# Fitting an antibody to a DUF1971 domain

A protein surface made largely of loops poses an awkward chemical problem. Its charged side chains and exposed backbone groups are comfortable in water, so an antibody that covers them must supply replacement partners while also fitting the nonpolar patches between them. The target here, a DUF1971 domain-containing protein from Alphaproteobacteria, presented such a surface, bordered by strands and a short helix.

All structures were generated by modelling, and every effect on binding was predicted from them rather than measured.

Target sequence: MPRWPEGLVAYRRSPEFTEDTIPGGLLKAHATKPGVWAKLHVLAGSLRFRDLQNGEELLLSEGVHPQIFPASLHEVEPCGPIRFFVEFYKPQ

Starting antibody Fv: VH: DVQLQESGPGLVKPSQSLSLTCSVTGYSIAGRVAWSWIRQFPGNKLEWMGYITVTGRINFNPSLKSRFSITRDTSKNQFFLKLNSVTTEDTATYYCTRSSEYSGAIDFWGQGTSVTVSS VL: DIQLTQTTSSLSASLGDRVTISCRASQDAFDFLNWYQQKPDGTVKLLIYYADYLASGVPSRFTASGSGRDYSLAISNLEQEDIATYFCQQDFSRPTTFGGGTKLEIK

Computed backbone of the complex, before any changes:
């Protein structure tokens, strides 16, 4: 069960995405760069998160979701209208 | 060792449909990756056409609108392109490809098959 | 759409040289930038992913850098087998797009 490490700092923020603007790389199986964590900030709607490494599927509602760990294979899918952005983290 | 091979007609008449097959060996197309079609026009310009994911979701280049479809047959380990209402502007080399399981980048390309659209 | 511009469409160099190929994105691509090698016979291979990570099996004389809108591929100690066209590709904004290519020749 992975834990969100202490001491990570945010260093980059994506634009806000909708169901029409989600990057193609997020809609298909992928992982972040080595050493990069990310949080999904769901501002409205719901985002399906598939953890392909563990075979789990979560429905992410409004809030901040620290679900993205380095080298962890995943994909996302909107469940209807969505507004979200991604915030990238690295160790200090 | 993963291999992708395109097959289909090399010549198609305007207004007809182009159908291509990608045969995959060394990896199951039901695996946890995306399968794509990419074409290269005369003059080297590459255009991504679309992909199908492990769950069967399809994403495609809006420039192709409703002309493009991509399907798969897991029992034959093949996936397919159909492009309707072709014109001479669809003359290109067509590649089938696989996205990397870990990076999403395109880690395997087919050999490419040349398609000419001409009367 | 993010357009990718490879300003140099063709370059010529000698064996053993170091060359650099540039790719500029019309918008920040957020490091979702990959590099491919297309040999003269049409064979295509992934070289670099996520702006600067070397793909499996690619010689270490290939390196890459960049962030934001500006990315580059460098090839050191050029060998005959490096004769190819090199393409950048972004997978941040849909649709994914490619640069126009840079053809490398050995004189």
């Amino acid at each position: 069960m992975p834990r969100w490490p202490e001491g990570l700092v945010a260093y980059r923020r994506s634009p806000e995405f909708t169901e029409d603007t989600i990057p193609g790389g997020l809609l298909k199986a992928h992982a972040t760069k080595p050493g990069v964590w990310a949080k999904l900030h769901v501002l409205a709607g719901s985002l399906r998160f598939r953890d392909l490494q563990n075979g789990e599927e979560l429905l992410l509602s409004e809030g901040v979701h620290p679900q993205i760990f380095p080298a962890s294979l995943h994909e996302v899918e909107p469940c209807g209208p969505i507004r979200f952005f991604v915030e990238f983290y690295k160790p200090q | 060792d993963v291999q992708l091979q395109e097959s289909g007609p090399g010549l198609v008449k305007p207004s007809q449909s182009l159908s291509l097959t990608c045969s995959v060996t060394g990896y199951s197309i039901a695996g946890r990756v995306a399968w794509s079609w990419i074409r290269q026009f005369p003059g080297n310009k590459l255009e991504w056409m679309g992909y199908i994911t492990v769950t069967g979701r399809i994403n495609f280049n809006p420039s192709l609108k409703s002309r493009f479809s991509i399907t798969r047959d897991t029992s034959k380990n093949q996936f397919f392109l159909k492009l309707n209402s072709v014109t001479t502007e669809d003359t290109a080399t067509y590649y089938c490809t696989r996205s990397s399981e870990y990076s999403g980048a395109i880690d395997f390309w087919g050999q490419g098959t040349s398609v000419t659209v001409s009367s | 759409d993010i357009q990718l511009t490879q300003t140099t469409s063709s370059l010529s160099a000698s064996l053993g040289d170091r060359v650099t190929i540039s790719c500029r994105a019309s918008q920040d691509a957020f490091d979702f930038l990959n590099w491919y090698q297309q040999k003269p016979d049409g064979t295509v291979k992934l070289l670099i992913y996520y702006a600067d990570y070397l793909a499996s099996g690619v010689p270490s004389r290939f390196t890459a850098s960049g962030s934001g809108r500006d990315y580059s591929l460098a090839i050191s100690n050029l060998e005959q087998e490096d004769i190819a066209t090199y393409f950048c590709q972004q997978d941040f904004s849909r649709p994914t797009t490619f640069g126009g290519g840079t053809k490398l020749e050995i004189k």

Residues are numbered sequentially along each chain, not by an antibody numbering scheme. Antibody residues are labelled heavy-chain or light-chain, and each step was made from, and compared with, the best design so far.

## Step 1: Heavy-chain Arg57 to His

Mutating heavy-chain Arg57 to His left predicted affinity about the same. In CDR-H2, the arginine had rested against target Glu77 and formed a salt bridge with it. Histidine offered that carboxylate a hydrogen bond instead, which may have been adequate compensation. The starting design was retained.

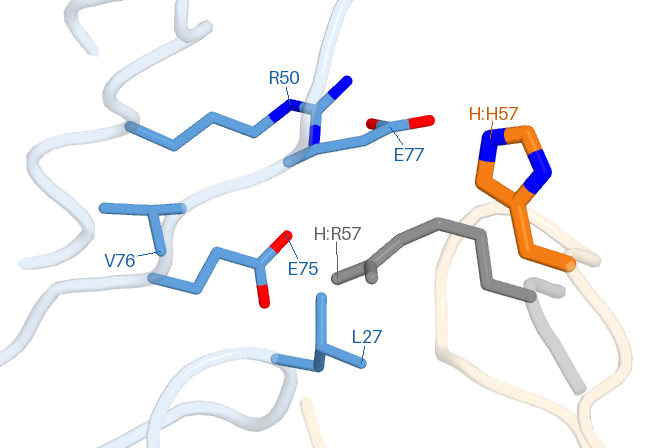
Heavy-chain Arg57 to His near target Arg50, Glu75 and Glu77, with the old side chain gray, the new one orange and target residues blue. In every panel, a dashed line is a polar contact in that particular model; only those that persist from model to model count as bonds in the text.

## Step 2: Light-chain Asp28 to Glu

Computed binding went down when light-chain Asp28 became Glu, and the mutation was dropped. This CDR-L1 aspartate had formed a salt bridge with target Arg12. Glutamate preserves the charge but adds a methylene group. The variant could not be placed reliably on the target, so why the extra length mattered remained unclear.

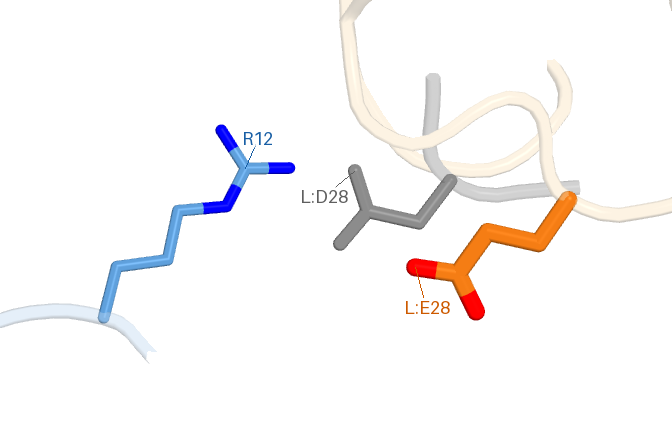
Light-chain Asp28 to Glu beside target Arg12.

## Step 3: Light-chain Phe30 to Pro

With light-chain Phe30 changed to Pro, predicted affinity fell sharply. The aromatic ring in CDR-L1 had lain across target Arg12, Ser14 and Pro15. Proline offers much less surface and restricts the backbone, and either effect could have been responsible, although no dependable binding geometry emerged to check. Phe30 stayed.

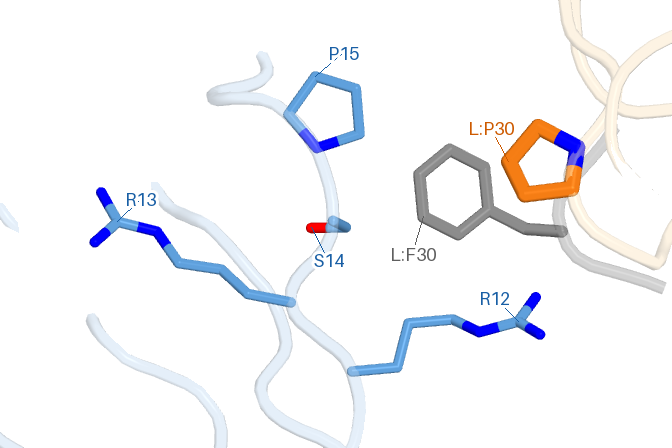
Light-chain Phe30 to Pro with target Arg12, Arg13, Ser14 and Pro15.

## Step 4: Light-chain Asp91 to Arg

Replacing light-chain Asp91 with Arg was expected to reduce affinity greatly. The CDR-L3 aspartate had paired with the positive charge of target Lys28. The variant's placement was uncertain, but a bulky cation facing that lysine would plausibly turn attraction into repulsion. It was discarded.

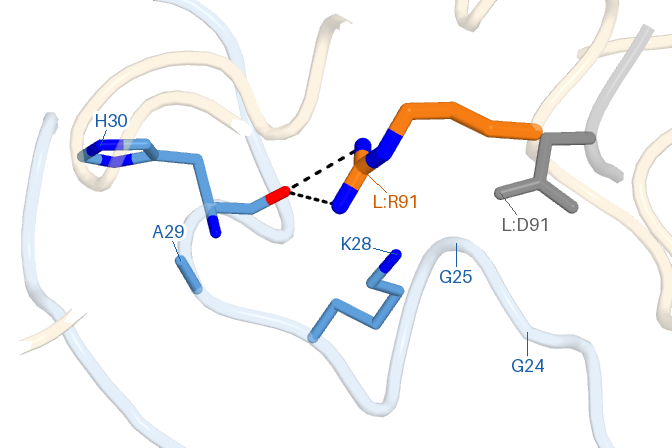
Light-chain Asp91 to Arg near target Gly24, Gly25 and Lys28.

## Step 5: Heavy-chain Tyr51 to Trp

Heavy-chain Tyr51 to Trp made little difference to computed binding. The CDR-H2 tyrosine had only grazed target Gly24, Leu27 and Lys28, whereas the larger indole settled against Leu27 and Lys28. There was evidently room for it, but closer contact brought no clear benefit, and tyrosine was kept.

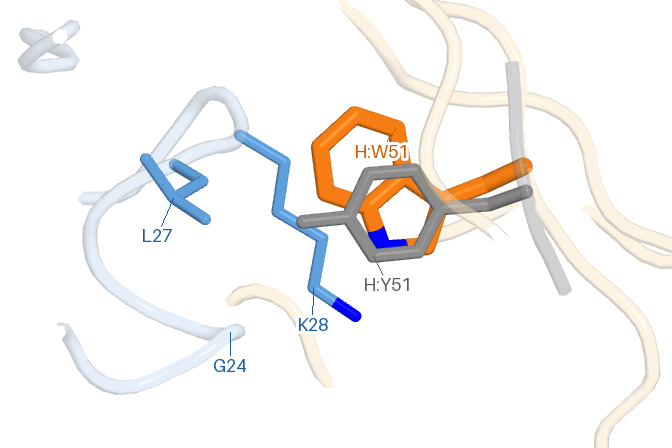
Heavy-chain Tyr51 to Trp beside target Gly24, Leu27 and Lys28.

## Step 6: Light-chain Asp31 to Glu

Predicted affinity held steady after light-chain Asp31 was mutated to Glu. In CDR-L1, the aspartate had formed salt bridges with target Arg12 and Lys33, while glutamate kept only the one to Arg12. The Lys33 pairing therefore seemed dispensable, perhaps because water readily satisfies a surface lysine. The mutation was not adopted.

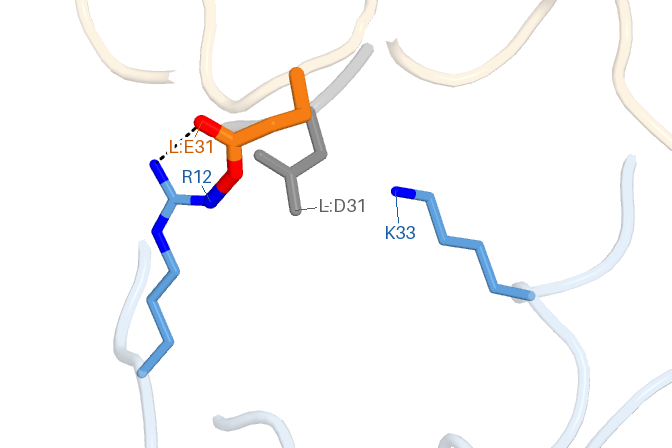
Light-chain Asp31 to Glu with target Arg12 and Lys33.

## Step 7: Heavy-chain Ser99 to Met and Glu101 to Asp, light-chain Asp28 to Met

Together, heavy-chain Ser99 to Met, heavy-chain Glu101 to Asp and light-chain Asp28 to Met sent computed binding steeply down. In CDR-H3, Ser99 had hydrogen-bonded to target Lys28, and Glu101 had only brushed the target. The methionines removed polar partners for target Lys28 and Arg12, a plausible cost. With no trustworthy model of the complex, no single mutation could be blamed, and all were dropped.

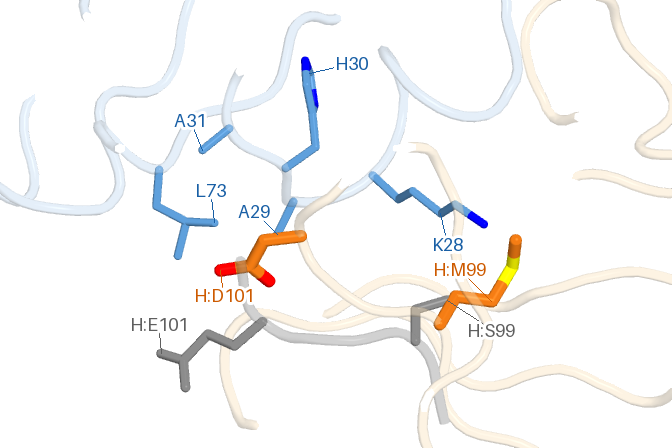
Heavy-chain Glu101 to Asp and Ser99 to Met near target Lys28, Ala29 and Leu73, with the variant laid onto the earlier design's pose.

## Step 8: Heavy-chain Thr55 to Ile

Changing heavy-chain Thr55 to Ile had no clear effect on predicted affinity. The CDR-H2 threonine had skimmed target Arg50 and Glu75, and the more hydrophobic isoleucine leaned on Arg50. Meanwhile, light-chain contacts with target Ala31 and Lys33 loosened, possibly offsetting any gain. The starting design remained the best design so far.

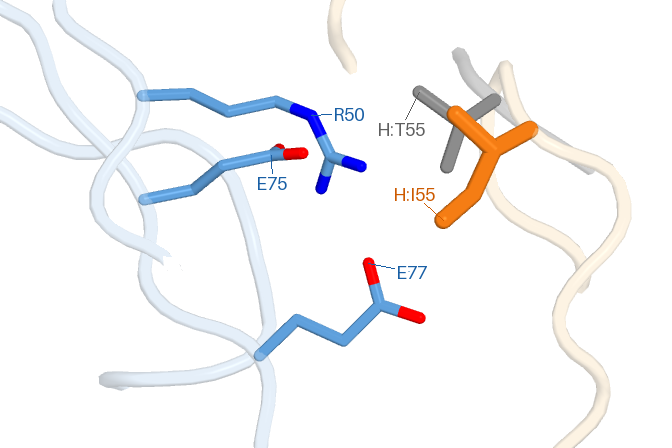
Heavy-chain Thr55 to Ile near target Arg50, Glu75 and Glu77.

## Step 9: Heavy-chain Glu101 to Asp

On its own, heavy-chain Glu101 to Asp left computed binding essentially level. Glutamate had made glancing contact with target Ala29 and Leu73, and aspartate did likewise with Ala29 and His30. This tolerance suggested that the loss in step 7 involved one or both methionines. Glu101 was kept.

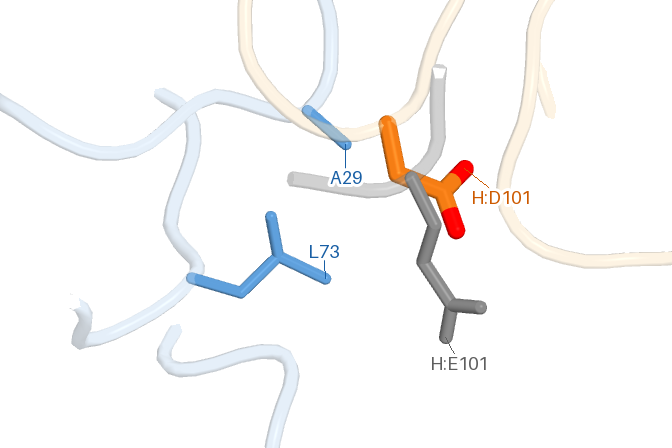
Heavy-chain Glu101 to Asp beside target Ala29 and Leu73.

## Step 10: Heavy-chain Val33 to Leu

Predicted affinity rose when heavy-chain Val33 became Leu. The CDR-H1 valine had made no consistent contact, but the longer leucine reached target Leu73, as did neighbouring heavy-chain Arg32. Covering this nonpolar side chain probably supplied the gain, even though light-chain Asp28 lost its salt bridge to target Arg12 and light-chain Phe30 lost some contact. This became the best design so far.

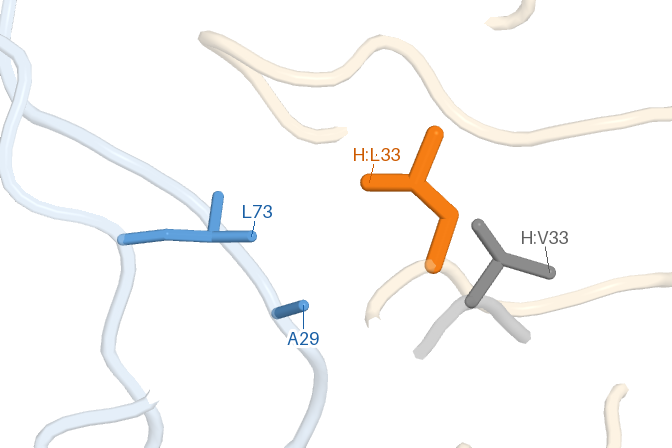
Heavy-chain Val33 to Leu with target Ala29 and Leu73.

## Step 11: Heavy-chain Ser99 to Gln and Gly104 to Tyr, light-chain Asp91 to His

Combining heavy-chain Ser99 to Gln, heavy-chain Gly104 to Tyr and light-chain Asp91 to His was expected to reduce affinity substantially. All the original residues had bordered target Lys28, with Asp91 supplying a salt bridge. The replacements added bulk and removed that negative charge. Crowding and lost attraction were both plausible, but the modelled arrangement was too uncertain to tell. None was carried forward.

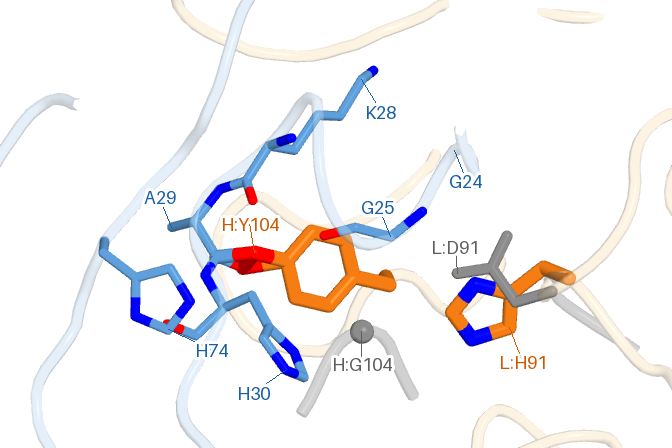
Heavy-chain Gly104 to Tyr and light-chain Asp91 to His around target Gly25, Lys28 and His30.

## Step 12: Heavy-chain Ser103 to Arg

Heavy-chain Ser103 to Arg barely moved predicted affinity. The CDR-H3 serine had lightly touched target His30 and Ala31, and arginine sat just as loosely by Gly25, His30 and Phe88. Elsewhere, light-chain Asp91 gained a backbone hydrogen bond with target Gly25, while light-chain Tyr50 lost its bond to target Ala31. The exchanges may have cancelled out, and serine stayed.

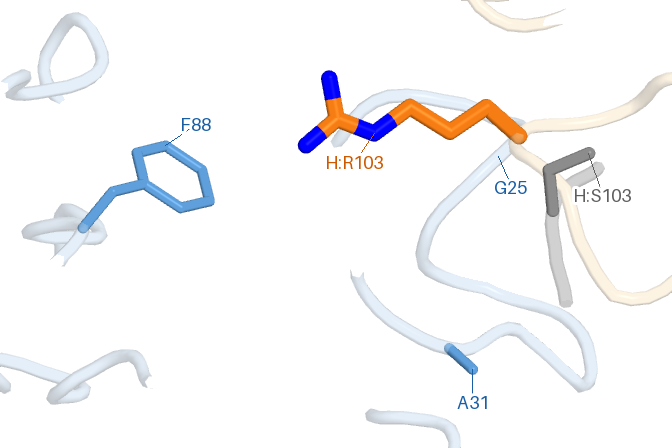
Heavy-chain Ser103 to Arg near target Gly25, Ala31 and Phe88.

## Step 13: Heavy-chain Tyr51 to Phe and Ser99 to Arg, light-chain Phe92 to Arg

Computed binding went far down with heavy-chain Tyr51 to Phe, heavy-chain Ser99 to Arg and light-chain Phe92 to Arg. Tyr51 and Ser99 had flanked target Lys28, while Phe92 in CDR-L3 had covered target Pro15, Phe17 and Pro23. The arginines thus introduced positive charge beside a lysine and over a hydrophobic patch. Either might have hurt, but no convincing complex was obtained, and the set was rejected.

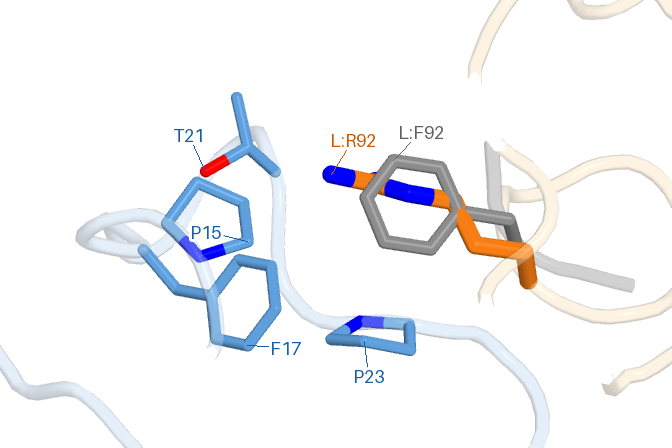
Light-chain Phe92 to Arg beside target Pro15, Phe17 and Pro23.

## Step 14: Heavy-chain Ala34 to Ser

The mutation of heavy-chain Ala34 to Ser was expected to enhance affinity. Both residues sat against target Lys28 from CDR-H1, so the contacts did not explain the gain. A small hydroxyl group may suit the surroundings of a lysine, although no new hydrogen bond to the target appeared. Ser34 joined Leu33 in the best design so far.

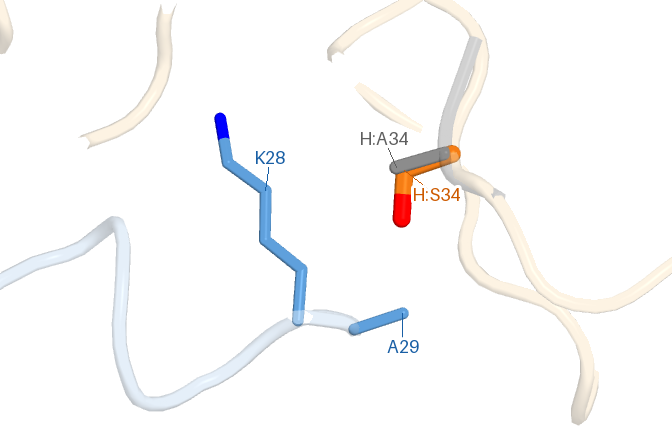
Heavy-chain Ala34 to Ser next to target Lys28 and Ala29.

## Step 15: Light-chain Tyr53 to Val, Asp91 to Glu and Phe92 to Tyr

Light-chain Tyr53 to Val, Asp91 to Glu and Phe92 to Tyr together raised predicted affinity. Val53 in CDR-L2 still met target Lys33 and Pro34. Glu91 kept the salt bridge to target Lys28 but gave up a hydrogen bond to the Gly25 backbone, and Tyr92 covered target Phe17 and Pro23 but no longer Pro15.

Elsewhere, the backbone of heavy-chain Gly104 gained a hydrogen bond to target Lys28, light-chain Asp52 paired with target Lys33, and heavy-chain Thr55 met target Arg50, while some other heavy-chain contacts faded. The benefit may have come from this resettling and could not be assigned to one mutation. The whole set was carried forward.

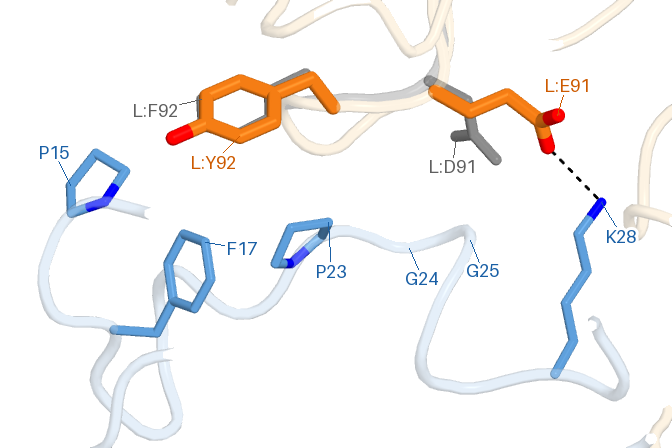
Light-chain Phe92 to Tyr and Asp91 to Glu with target Phe17, Pro23 and Lys28.

## Step 16: Heavy-chain Arg32 to Val, light-chain Glu91 to Asp and Arg94 to Gln

Predicted affinity fell a long way with heavy-chain Arg32 to Val, light-chain Glu91 to Asp and light-chain Arg94 to Gln. Asp91 still paired with target Lys28, but Val32 lost the arginine's hydrogen bond to the target Leu52 backbone and its contact with Leu73. In CDR-L3, Gln94 lost hydrogen bonds to the backbone of target Glu19, Asp20 and Ile22.

Arginine's long reach and multiple donors suit exposed carbonyls, so these losses were a likely cause, though neither replacement was tested alone. The variant was set aside.

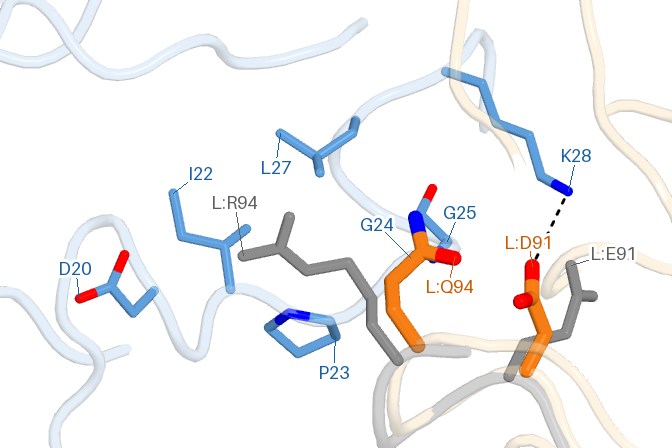
Light-chain Arg94 to Gln and Glu91 to Asp near target Asp20, Ile22, Leu27 and Lys28.

## Step 17: Heavy-chain Ser34 to Val, Tyr102 to Asp and Gly104 to Val

Mutating heavy-chain Ser34 to Val, Tyr102 to Asp and Gly104 to Val drove computed binding markedly down. Val34 still touched target Lys28, and position 102 remained peripheral. Val104 pressed against target Gly25 and lost the backbone hydrogen bond to Lys28, and the salt bridge between light-chain Glu91 and that lysine also disappeared. The branched side chains may have crowded the lysine away from its partners. New salt bridges from CDR-L1 did not compensate, and the mutations were discarded.

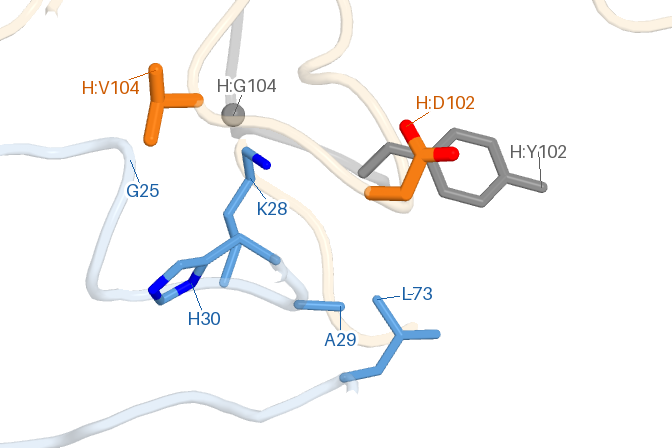
Heavy-chain Gly104 to Val and Tyr102 to Asp near target Gly25, Lys28 and His30, with the old binder laid onto the new pose.

## Step 18: Heavy-chain Arg57 to Asp

Heavy-chain Arg57 to Asp caused a large fall in predicted affinity. Despite lying near target Arg50, the arginine had formed salt bridges with target Glu75 and Glu77 and a hydrogen bond to the Leu27 backbone. Aspartate paired with Arg50 but brought its negative charge close to Glu77. Alongside the tolerated histidine in step 1, this suggested that the position favored a hydrogen-bond donor over an acid. Arg57 was retained.

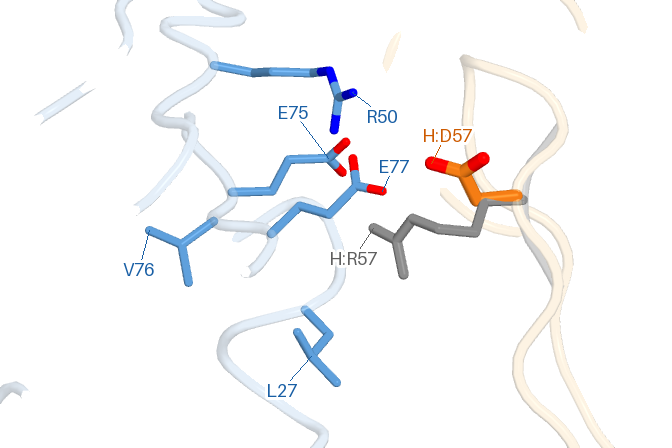
Heavy-chain Arg57 to Asp among target Leu27, Arg50, Glu75 and Glu77.

## What this target wants from a binder

The best design overall came from step 15 and carried heavy-chain Leu33 and Ser34 with light-chain Val53, Glu91 and Tyr92. Its interface was modelled with confidence, and its predicted affinity was far above that of the starting design.

Final antibody Fv: VH: DVQLQESGPGLVKPSQSLSLTCSVTGYSIAGRLSWSWIRQFPGNKLEWMGYITVTGRINFNPSLKSRFSITRDTSKNQFFLKLNSVTTEDTATYYCTRSSEYSGAIDFWGQGTSVTVSS VL: DIQLTQTTSSLSASLGDRVTISCRASQDAFDFLNWYQQKPDGTVKLLIYYADVLASGVPSRFTASGSGRDYSLAISNLEQEDIATYFCQQEYSRPTTFGGGTKLEIK

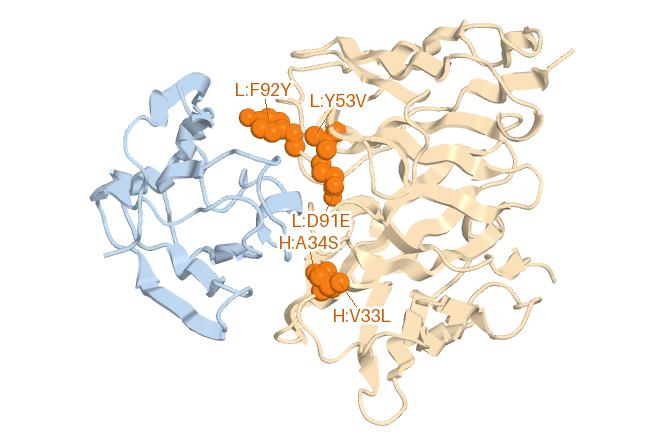
The whole final complex, with the target pale blue, the antibody pale orange and side chains that differ from the start as orange spheres.

The predictions favored an interface centred on target Lys28, with an acid at light-chain 91 and small residues at heavy-chain 34, 99 and 104. The evidence for keeping those residues small came largely from combined mutations.

Around that centre, they favored aromatic rings at light-chain 30 and 92, covering the target's Arg12 to Ser14 stretch and its Phe17 and Pro23 patch. Leucine was preferred to valine at heavy-chain 33, although its contact with target Leu73 was not evident in the final model. Heavy-chain 57 suited a donor facing target Glu77, while arginines at heavy-chain 32 and light-chain 94 appeared well matched to exposed target backbone.

The changes to avoid, on these predictions, were positive charge or crowding beside target Lys28, an acid facing target Glu77, proline at light-chain 30 and glutamate at light-chain 28.